Biochemist: The target is the replicative helicase inhibitor G39P N-terminal domain-containing protein from Varibaculum cambriense.

Target sequence: MITKTLAAEIIGYLAGCGVLNVKGENQALIWADYLNHAGENITEALKSDVEAATRNLVLTWQNSREYAPRISPEALAHEIRKIQAARLNAVENAAPENSRINPPENPDSYVTWEKTRRFLIAVKALPVETAEREALTKARQISKLPAQRSEK

Starting minibinder sequence: SSEENLSPEQRSDRTALKILAGAKKVFEQAGFEFTAESIISIVRLGFGDRDGEVEAKLRQAIEESEEGDVEEVLERYAELAAEAEEEEEEE

Computed backbone of the complex, before any changes:
């Protein structure tokens, strides 16, 4: 959840760094609205990831040689997703034998389990074992719904 | 000193003052109250939990200022930053 206050803080930081012009009284509202509709990865992002992504925008802007990159809420969302993806990749590359330790026994639940597992690792930064257990709980809940129990 | 060789702490303090001035302007334009809590949140955004010297000076400035007077907080913070800079130069 990106609050209007957090959006204002982000804009203030970027303006203070000289990479963003303050545009008017609705700027923070527009940024918060965009980010809150940019998908679950953004709305459920860790505040620390939002902060790191904001700093990355400044670094990217400062390293541009021809044209300053456009600083926008879309660019911020992109940087947040990059941090989340990097976290997941680091986990899966560092110790593959410690991954997928607790898969569901029912193969019909595997897709839901894996999607949830990846979300909890990437977005919520949960330890692998915790993420797999929580994903299993969710996969079992969904398999009880009529739509998820299309068979038998 | 008029030199461009700022210490890491001096760079952080000057950056923090600039950021807080910009954020205050954004808050005013958005109609949000700019408070001591706002100051701490913004500093944590820019410097994270790893750089405690800026936050520590700001918390001291808040404690030494009239409650709710964020302009006094920023002035007092600038004073604390200047005092730290003088101590470094004397040694």
């Amino acid at each position: 959840m990106i609050t209007k206050t957090l959006a204002a803080e982000i804009i203030g930081y970027l303006a203070g760094c000289g990479v963003l012009n303050v545009k008017g009284e609705n700027q923070a509202l527009i940024w918060a609205d965009y980010l809150n509709h940019a998908g679950e990865n953004i709305t459920e992002a860790l505040k620390s990831d939002v902060e790191a992504a904001t700093r990355n925008l400044v670094l990217t802007w400062q390293n541009s040689r021809e044209y300053a990159p456009r600083i926008s809420p879309e660019a911020l969302a992109h940087e947040i997703r990059k941090i989340q993806a990097a976290r997941l990749n680091a986990v899966e590359n560092a110790a593959p034998e410690n991954s997928r330790i607790n898969p569901p026994e029912n193969p019909d639940s595997y897709v839901t389990w894996e999607k949830t597992r990846r979300f909890l690792i990437a977005v919520k930064a949960l330890p692998v074992e915790t993420a797999e257990r929580e994903a299993l709980t969710k996969a079992r809940q969904i398999s009880k719904l009529p739509a998820q129990r299309s068979e038998k | 000193s008029s030199e461009e060789n700022l210490s890491p702490e001096q760079r952080s303090d000057r950056t923090a003052l600039k950021i807080l001035a910009g954020a205050k302007k954004v808050f005013e334009q958005a109609g949000f109250e700019f408070t001591a809590e706002s100051i701490i949140s913004i500093v944590r955004l820019g410097f994270g939990d790893r750089d405690g010297e800026v936050e520590a000076k700001l918390r001291q400035a808040i404690e030494e200022s009239e409650e709710g007077d964020v302009e006094e907080v920023l002035e007092r913070y600038a004073e604390l930053a200047a005092e730290a800079e003088e101590e470094e130069e004397e040694e």

Every structure and outcome we discuss is a prediction, and none comes from a measurement.

What happens with Leu45→Val and Gly46→Ser together, in the binder's second helix?

Structural biologist: Predicted binding is much weaker. Leu45 lies against the target's Glu9, Ile10, Tyr13, Glu51 and Thr54, while Gly46 only grazes Tyr13 and Arg55. The mutant has no reliable placement. Valine may be too short, or serine may crowd the surface, but their effects cannot be separated.

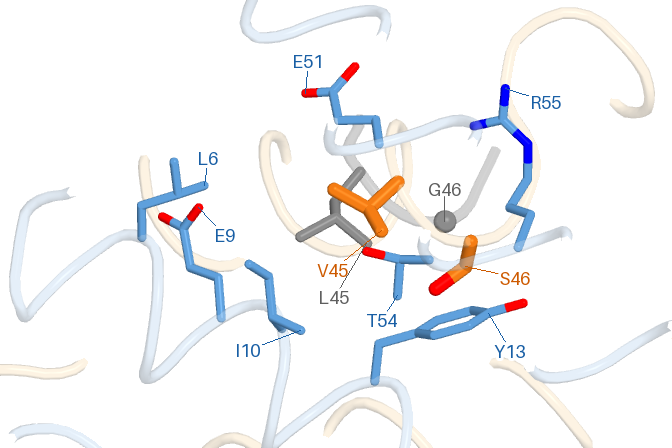
Leu45→Val and Gly46→Ser near target Tyr13, Glu51 and Arg55, with old side chains gray, new ones orange and target residues blue. In every panel, a dashed line is a polar contact in that particular model; some don't hold up in repeat predictions, and the text doesn't count them.

Biochemist: From the starting design again, what about Phe27→Leu with Ile42→Lys?

Structural biologist: The pair is predicted to weaken binding greatly. Phe27, in the first helix, covers the target's Thr5, Ala8 and Glu9, and Ile42, in the second, also meets Glu9. Lysine could in principle pair with that glutamate, but no dependable complex emerges. Lost nonpolar packing at either position could be responsible.

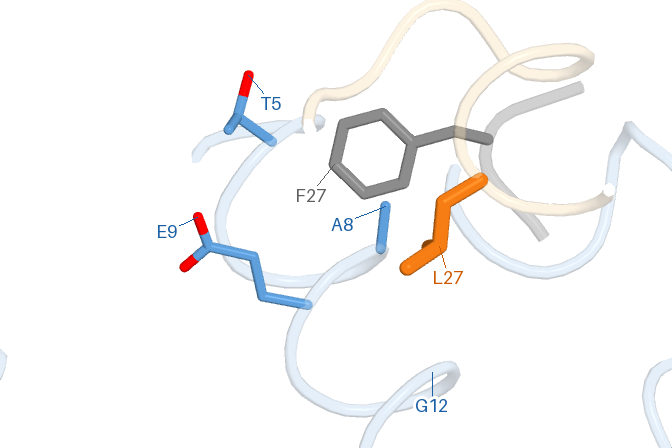
Phe27→Leu beside target Thr5, Ala8 and Glu9.

Biochemist: And Val26→Leu, in the first helix?

Structural biologist: Predicted binding is weaker, so the starting design remains the running best. Val26 sits among the target's Ala8, Ile11, Gly12 and Val22. Leucine may be too long for that space, though the mutant's position is too uncertain to tell.

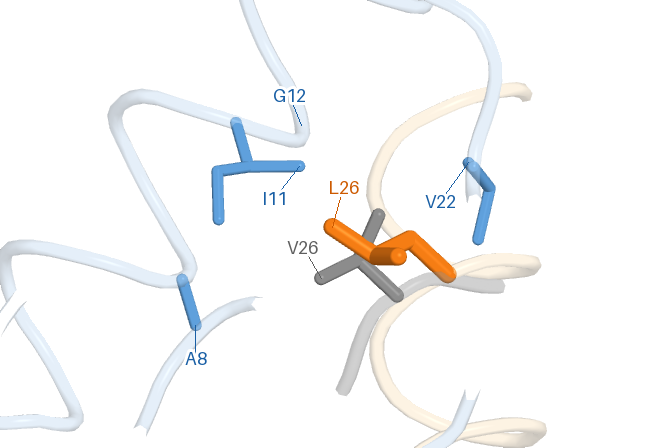
Val26→Leu among target Ala8, Ile11, Gly12 and Val22.

Biochemist: What does Ala30→Glu do, a turn further along?

Structural biologist: It is predicted to strengthen binding, and this mutant becomes the running best. Alanine scarcely reaches the target's Glu25 and Ala28. Glutamate lies against target Asn26 and Gln27 and hydrogen-bonds to the backbone of Gln27 and Ala28. These residues begin a helix, where free backbone NH groups probably suit a carboxylate. Elsewhere, binder Phe32 gains target Ala28 and binder Ser41 gains Glu9, while binder Val26 and Leu45 lose Ile11 and Glu9, respectively.

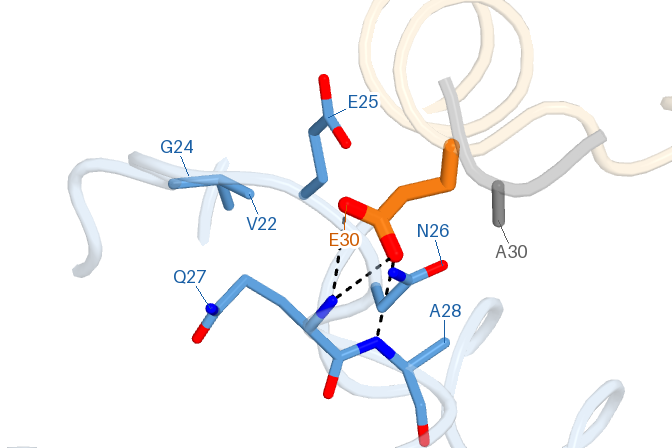
Ala30→Glu beside target Asn26, Gln27 and Ala28.

Biochemist: With Glu30 in place, how does Ile19→Glu fare?

Structural biologist: Predicted binding is far weaker. Ile19, in the first helix, rests on the target's Tyr13 and Cys17. The mutant cannot be placed with confidence, plausibly because burying a charge against this largely nonpolar patch is costly.

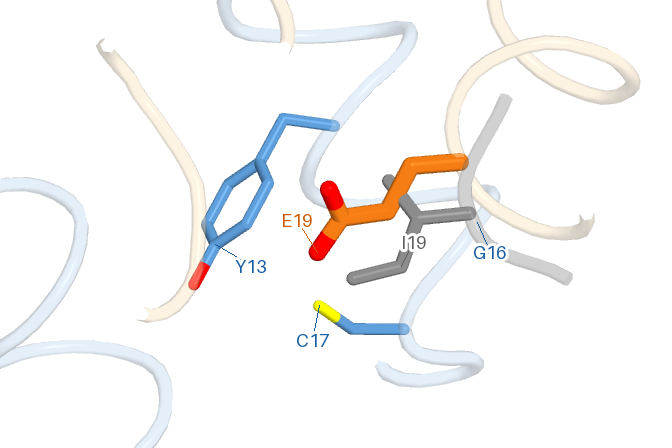
Ile19→Glu near target Tyr13, Gly16 and Cys17.

Biochemist: What about Ala23→Thr, on the same helix?

Structural biologist: That is predicted to weaken binding sharply, leaving no trustworthy bound arrangement. Ala23 faces the target's Gly12. Glycine lets helices approach closely, so I infer that there is room for a methyl group but not for a branched side chain.

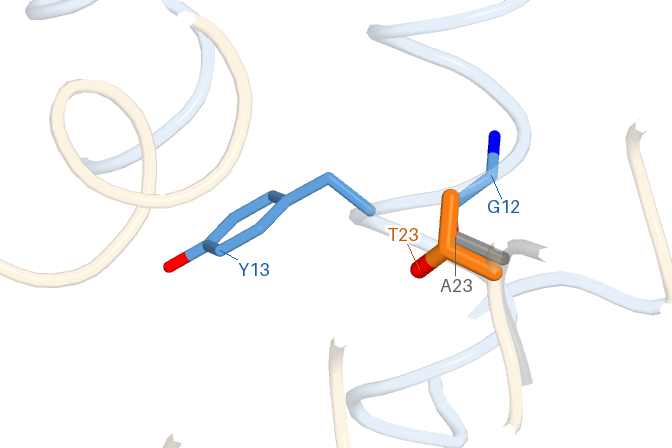
Ala23→Thr opposite target Gly12 and Tyr13.

Biochemist: How does Ile19→Leu compare with the running best?

Structural biologist: Its predicted binding is weaker. Leucine keeps the target's Tyr13 but trades Cys17 for Gly16. The two side chains match in size and are both nonpolar, which suggests that the position of the branch matters.

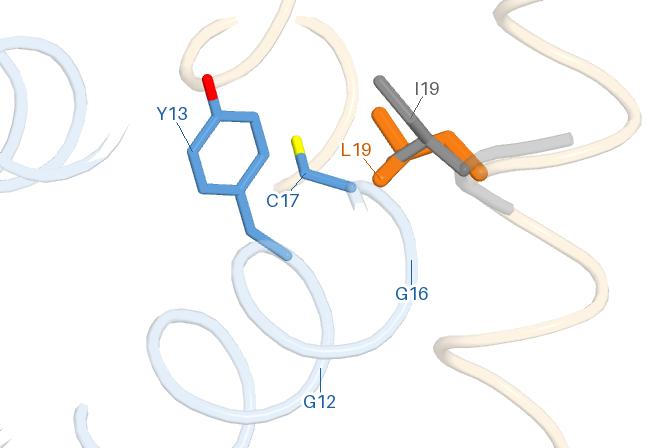
Ile19→Leu with target Tyr13, Gly16 and Cys17.

Biochemist: And Ile19→Tyr?

Structural biologist: Predicted binding is much weaker, so isoleucine stays. There is no reliable complex to inspect, but the ring may be too bulky for the spot where isoleucine meets the target's Tyr13 and Cys17.

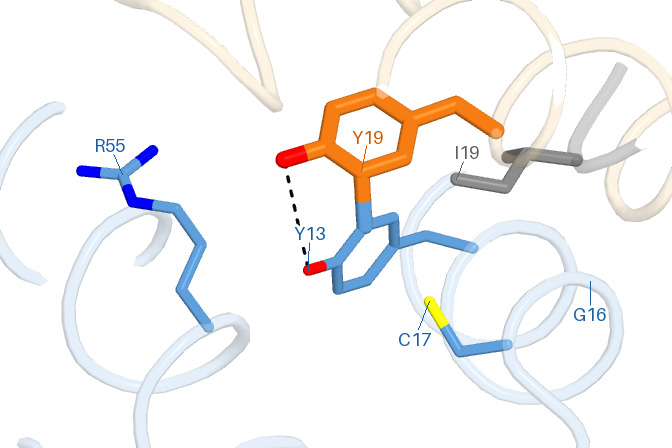
Ile19→Tyr near target Tyr13, Cys17 and Arg55.

Biochemist: What comes of Leu45→Met, in the second helix?

Structural biologist: Predicted binding is stronger, and the mutation joins Glu30 in the running best. Methionine keeps the target's Ile10, Tyr13, Glu51 and Thr54 and adds Glu9, although leucine's backbone hydrogen bond to Arg55 is lost. A flexible, unbranched chain may follow this surface better. Binder Val26 and Glu30 also pick up target Ile11, and binder Phe32 picks up Thr5.

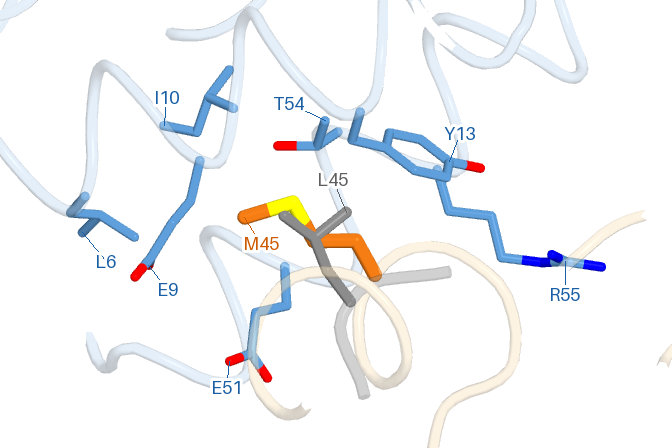
Leu45→Met among target Glu9, Ile10, Tyr13, Glu51 and Thr54.

Biochemist: And next door, Arg44→Lys?

Structural biologist: Predicted binding is about the same, so arginine is retained. It only brushes the target's Glu51, whereas lysine settles against it. The charge is conserved, and the closer contact brings no evident benefit.

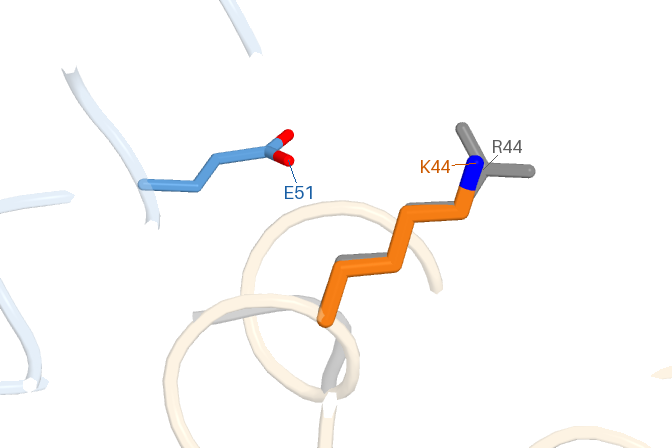
Arg44→Lys beside target Glu51.

Biochemist: What about Phe32→Val, in the binder's loop, with Ser41→Thr in the second helix?

Structural biologist: Together they are predicted to strengthen binding, and both carry forward. Valine keeps phenylalanine's contacts with the target's Lys4, Thr5 and Ala8 but gives up Ala28, which binder Glu30 now lies against. Threonine keeps serine's hydrogen bond to target Lys47 and loses the one to Glu9, while its packing extends from Glu9 to Lys47 and Glu51. The extra methyl may fill space, or the smaller loop residue may let Glu30 settle, but neither mutation can be credited alone.

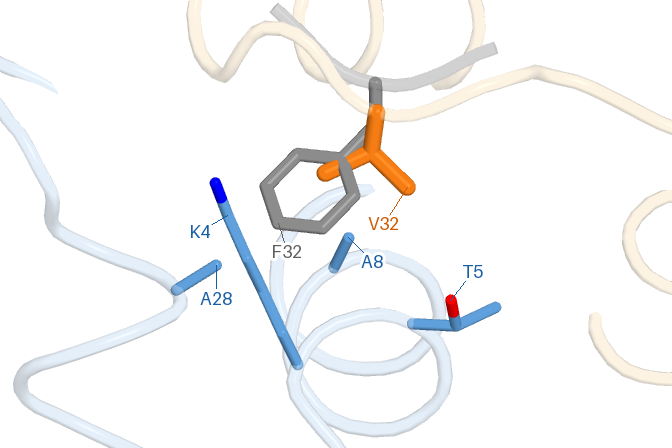
Phe32→Val near target Lys4, Thr5, Ala8 and Ala28.

Biochemist: How do Ile19→Asn and Gln29→Trp do, both in the first helix?

Structural biologist: Predicted binding is far weaker. In the running best, Ile19 touches the target's Tyr13, Gly16 and Cys17, and asparagine loses Cys17. Tryptophan leans on target Val22, which glutamine hardly reaches. Binder Arg44 gains a salt bridge to Glu51 but nears the positive Lys47, and binder Glu30 loses Ile11. A poor fit at position 19 would agree with the other mutants there, although tryptophan may contribute.

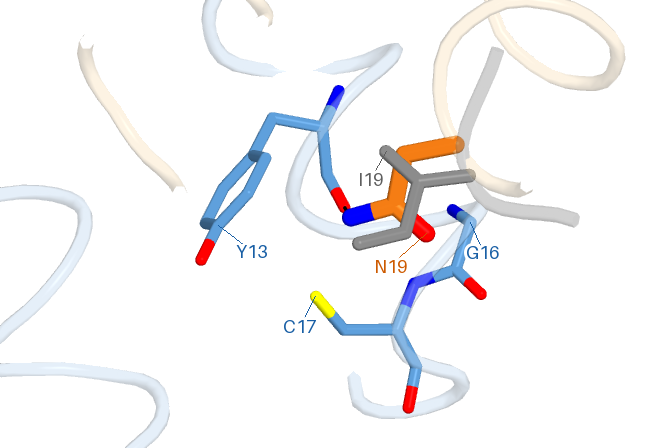
Ile19→Asn beside target Tyr13, Gly16 and Cys17.

Biochemist: What does Val26→Thr change?

Structural biologist: Predicted binding is essentially unchanged, and valine stays. Both residues contact the target's Ile11, Gly12 and Val22. Threonine has nearly valine's shape, so, given the leucine result, size and branching seem to matter more here than being wholly nonpolar.

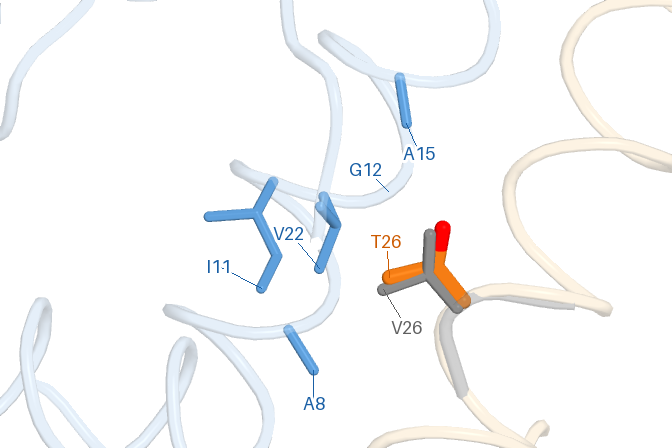
Val26→Thr among target Ile11, Gly12 and Val22.

Biochemist: And Glu30→Asp with Ile42→Gly?

Structural biologist: This mutant's predicted binding is much weaker, and its placement is unresolved. Aspartate may fall short of the target backbone at Gln27 and Ala28, where Glu30 hydrogen-bonds. Glycine removes the side chain that meets target Glu9 and Tyr13, and may loosen the binder's helix. Either or both could explain the result.

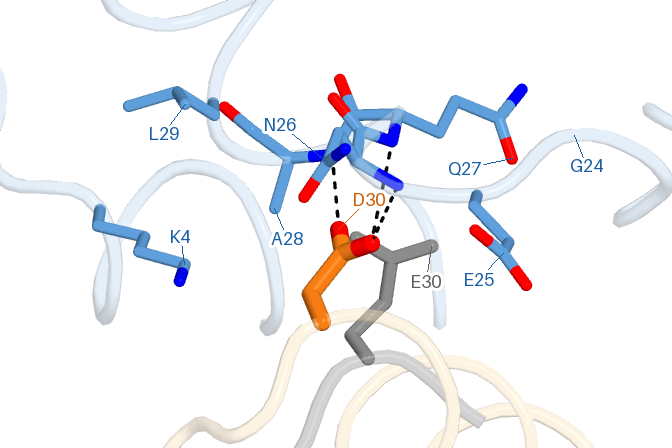
Glu30→Asp near target Asn26, Gln27 and Ala28.

Biochemist: What about Arg44→Gln with Arg50→Ile, in the second helix and the loop after it?

Structural biologist: They leave predicted binding about level, and neither is kept. Position 44 exchanges packing on the target's Glu51 for a backbone hydrogen bond to Arg55. Binder Arg50 sits near that same positive Arg55, while isoleucine makes no lasting contact. Removing a possible repulsion thus gives no net gain in this pair.

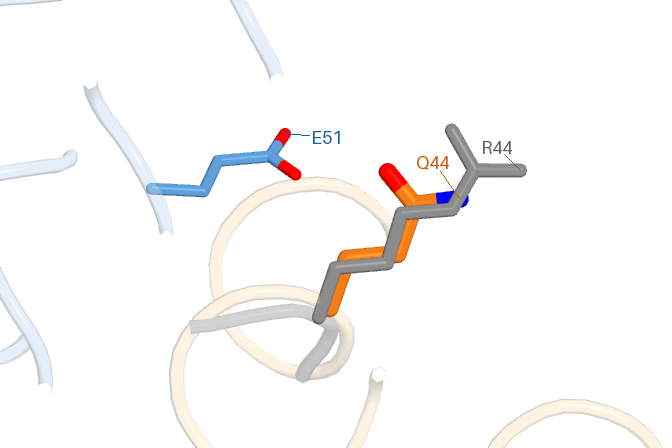
Arg44→Gln beside target Glu51.

Biochemist: How does Ser38→Tyr fare, in the second helix?

Structural biologist: It is predicted to weaken binding greatly. Serine fits against the target's Glu9 and hydrogen-bonds to it. The mutant has no convincing bound position. Tyrosine also carries a hydroxyl, but on a large ring that probably cannot fit so close.

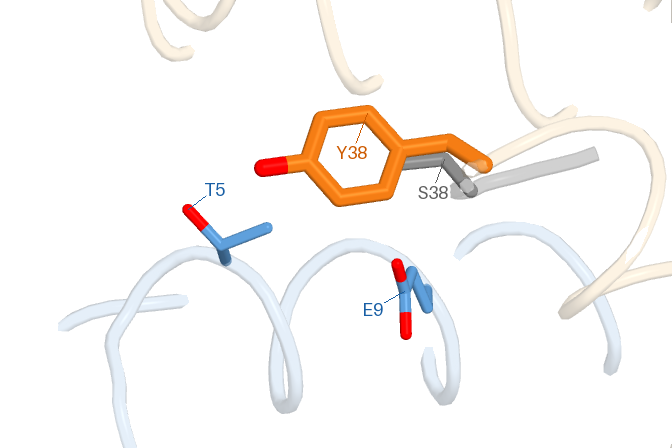
Ser38→Tyr near target Thr5 and Glu9.

Biochemist: And Phe27→Gln?

Structural biologist: Predicted binding is far weaker, so phenylalanine stays. Its ring covers the target's Ala8 and Glu9, whereas glutamine finds no steady partner. Binder Ile19, Ala23 and Glu30 lose target Cys17, Gly12 and Ile11, respectively. Meanwhile, binder Lys25 and Gln29 gain Val22, and Glu30 gains Gly24. This suggests that without the ring, the first helix shifts toward the target's loop.

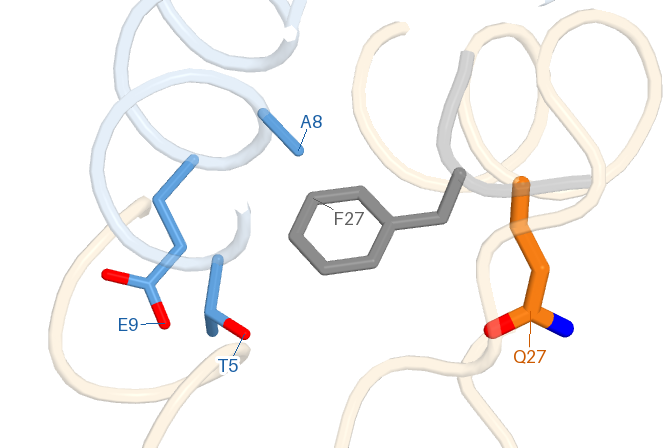
Phe27→Gln beside target Thr5, Ala8 and Glu9.

Biochemist: Which design is best overall?

Structural biologist: The one carrying Ala30→Glu, Phe32→Val, Ser41→Thr and Leu45→Met. Its predicted binding is much stronger than the starting design's, and its interface is modelled with confidence.

Final sequence: SSEENLSPEQRSDRTALKILAGAKKVFEQEGVEFTAESIITIVRMGFGDRDGEVEAKLRQAIEESEEGDVEEVLERYAELAAEAEEEEEEE

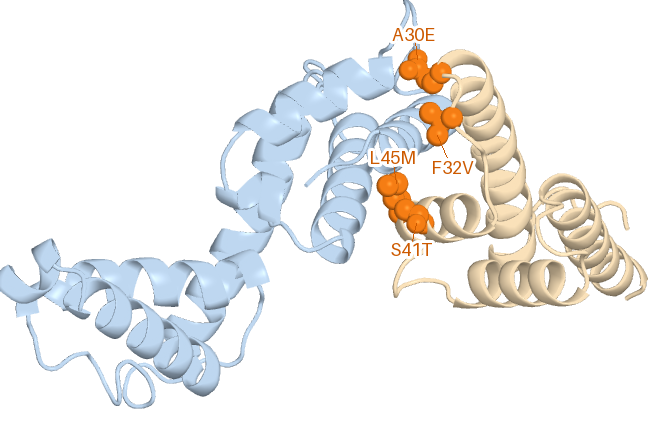
The whole final complex, with the target pale blue, the binder pale orange and side chains that differ from the start as orange spheres.

Biochemist: So what does this target want from a binder?

Structural biologist: The predictions favor a close fit along the target helix that runs through Ala8, Gly12 and Cys17. On the binder's first helix, that means isoleucine at 19, a small alanine at 23, valine or the similarly shaped threonine at 26, and phenylalanine at 27. Glutamate at 30 adds hydrogen bonds to the target backbone at Gln27 and Ala28.

On the second helix, they favor a small hydrogen-bonding serine at 38, facing target Glu9, and a flexible methionine at 45, reaching target Ile10 and Tyr13. Binder Val32 and Thr41 are supported as a pair. Ile42 looks worth keeping, though it changes only alongside other mutations.

The predictions argue against charge or a large ring at binder position 19, extra bulk at 23, 26 or 38, and a polar replacement for the ring at 27. Lysine at 44, or glutamine there with isoleucine at 50, makes little difference.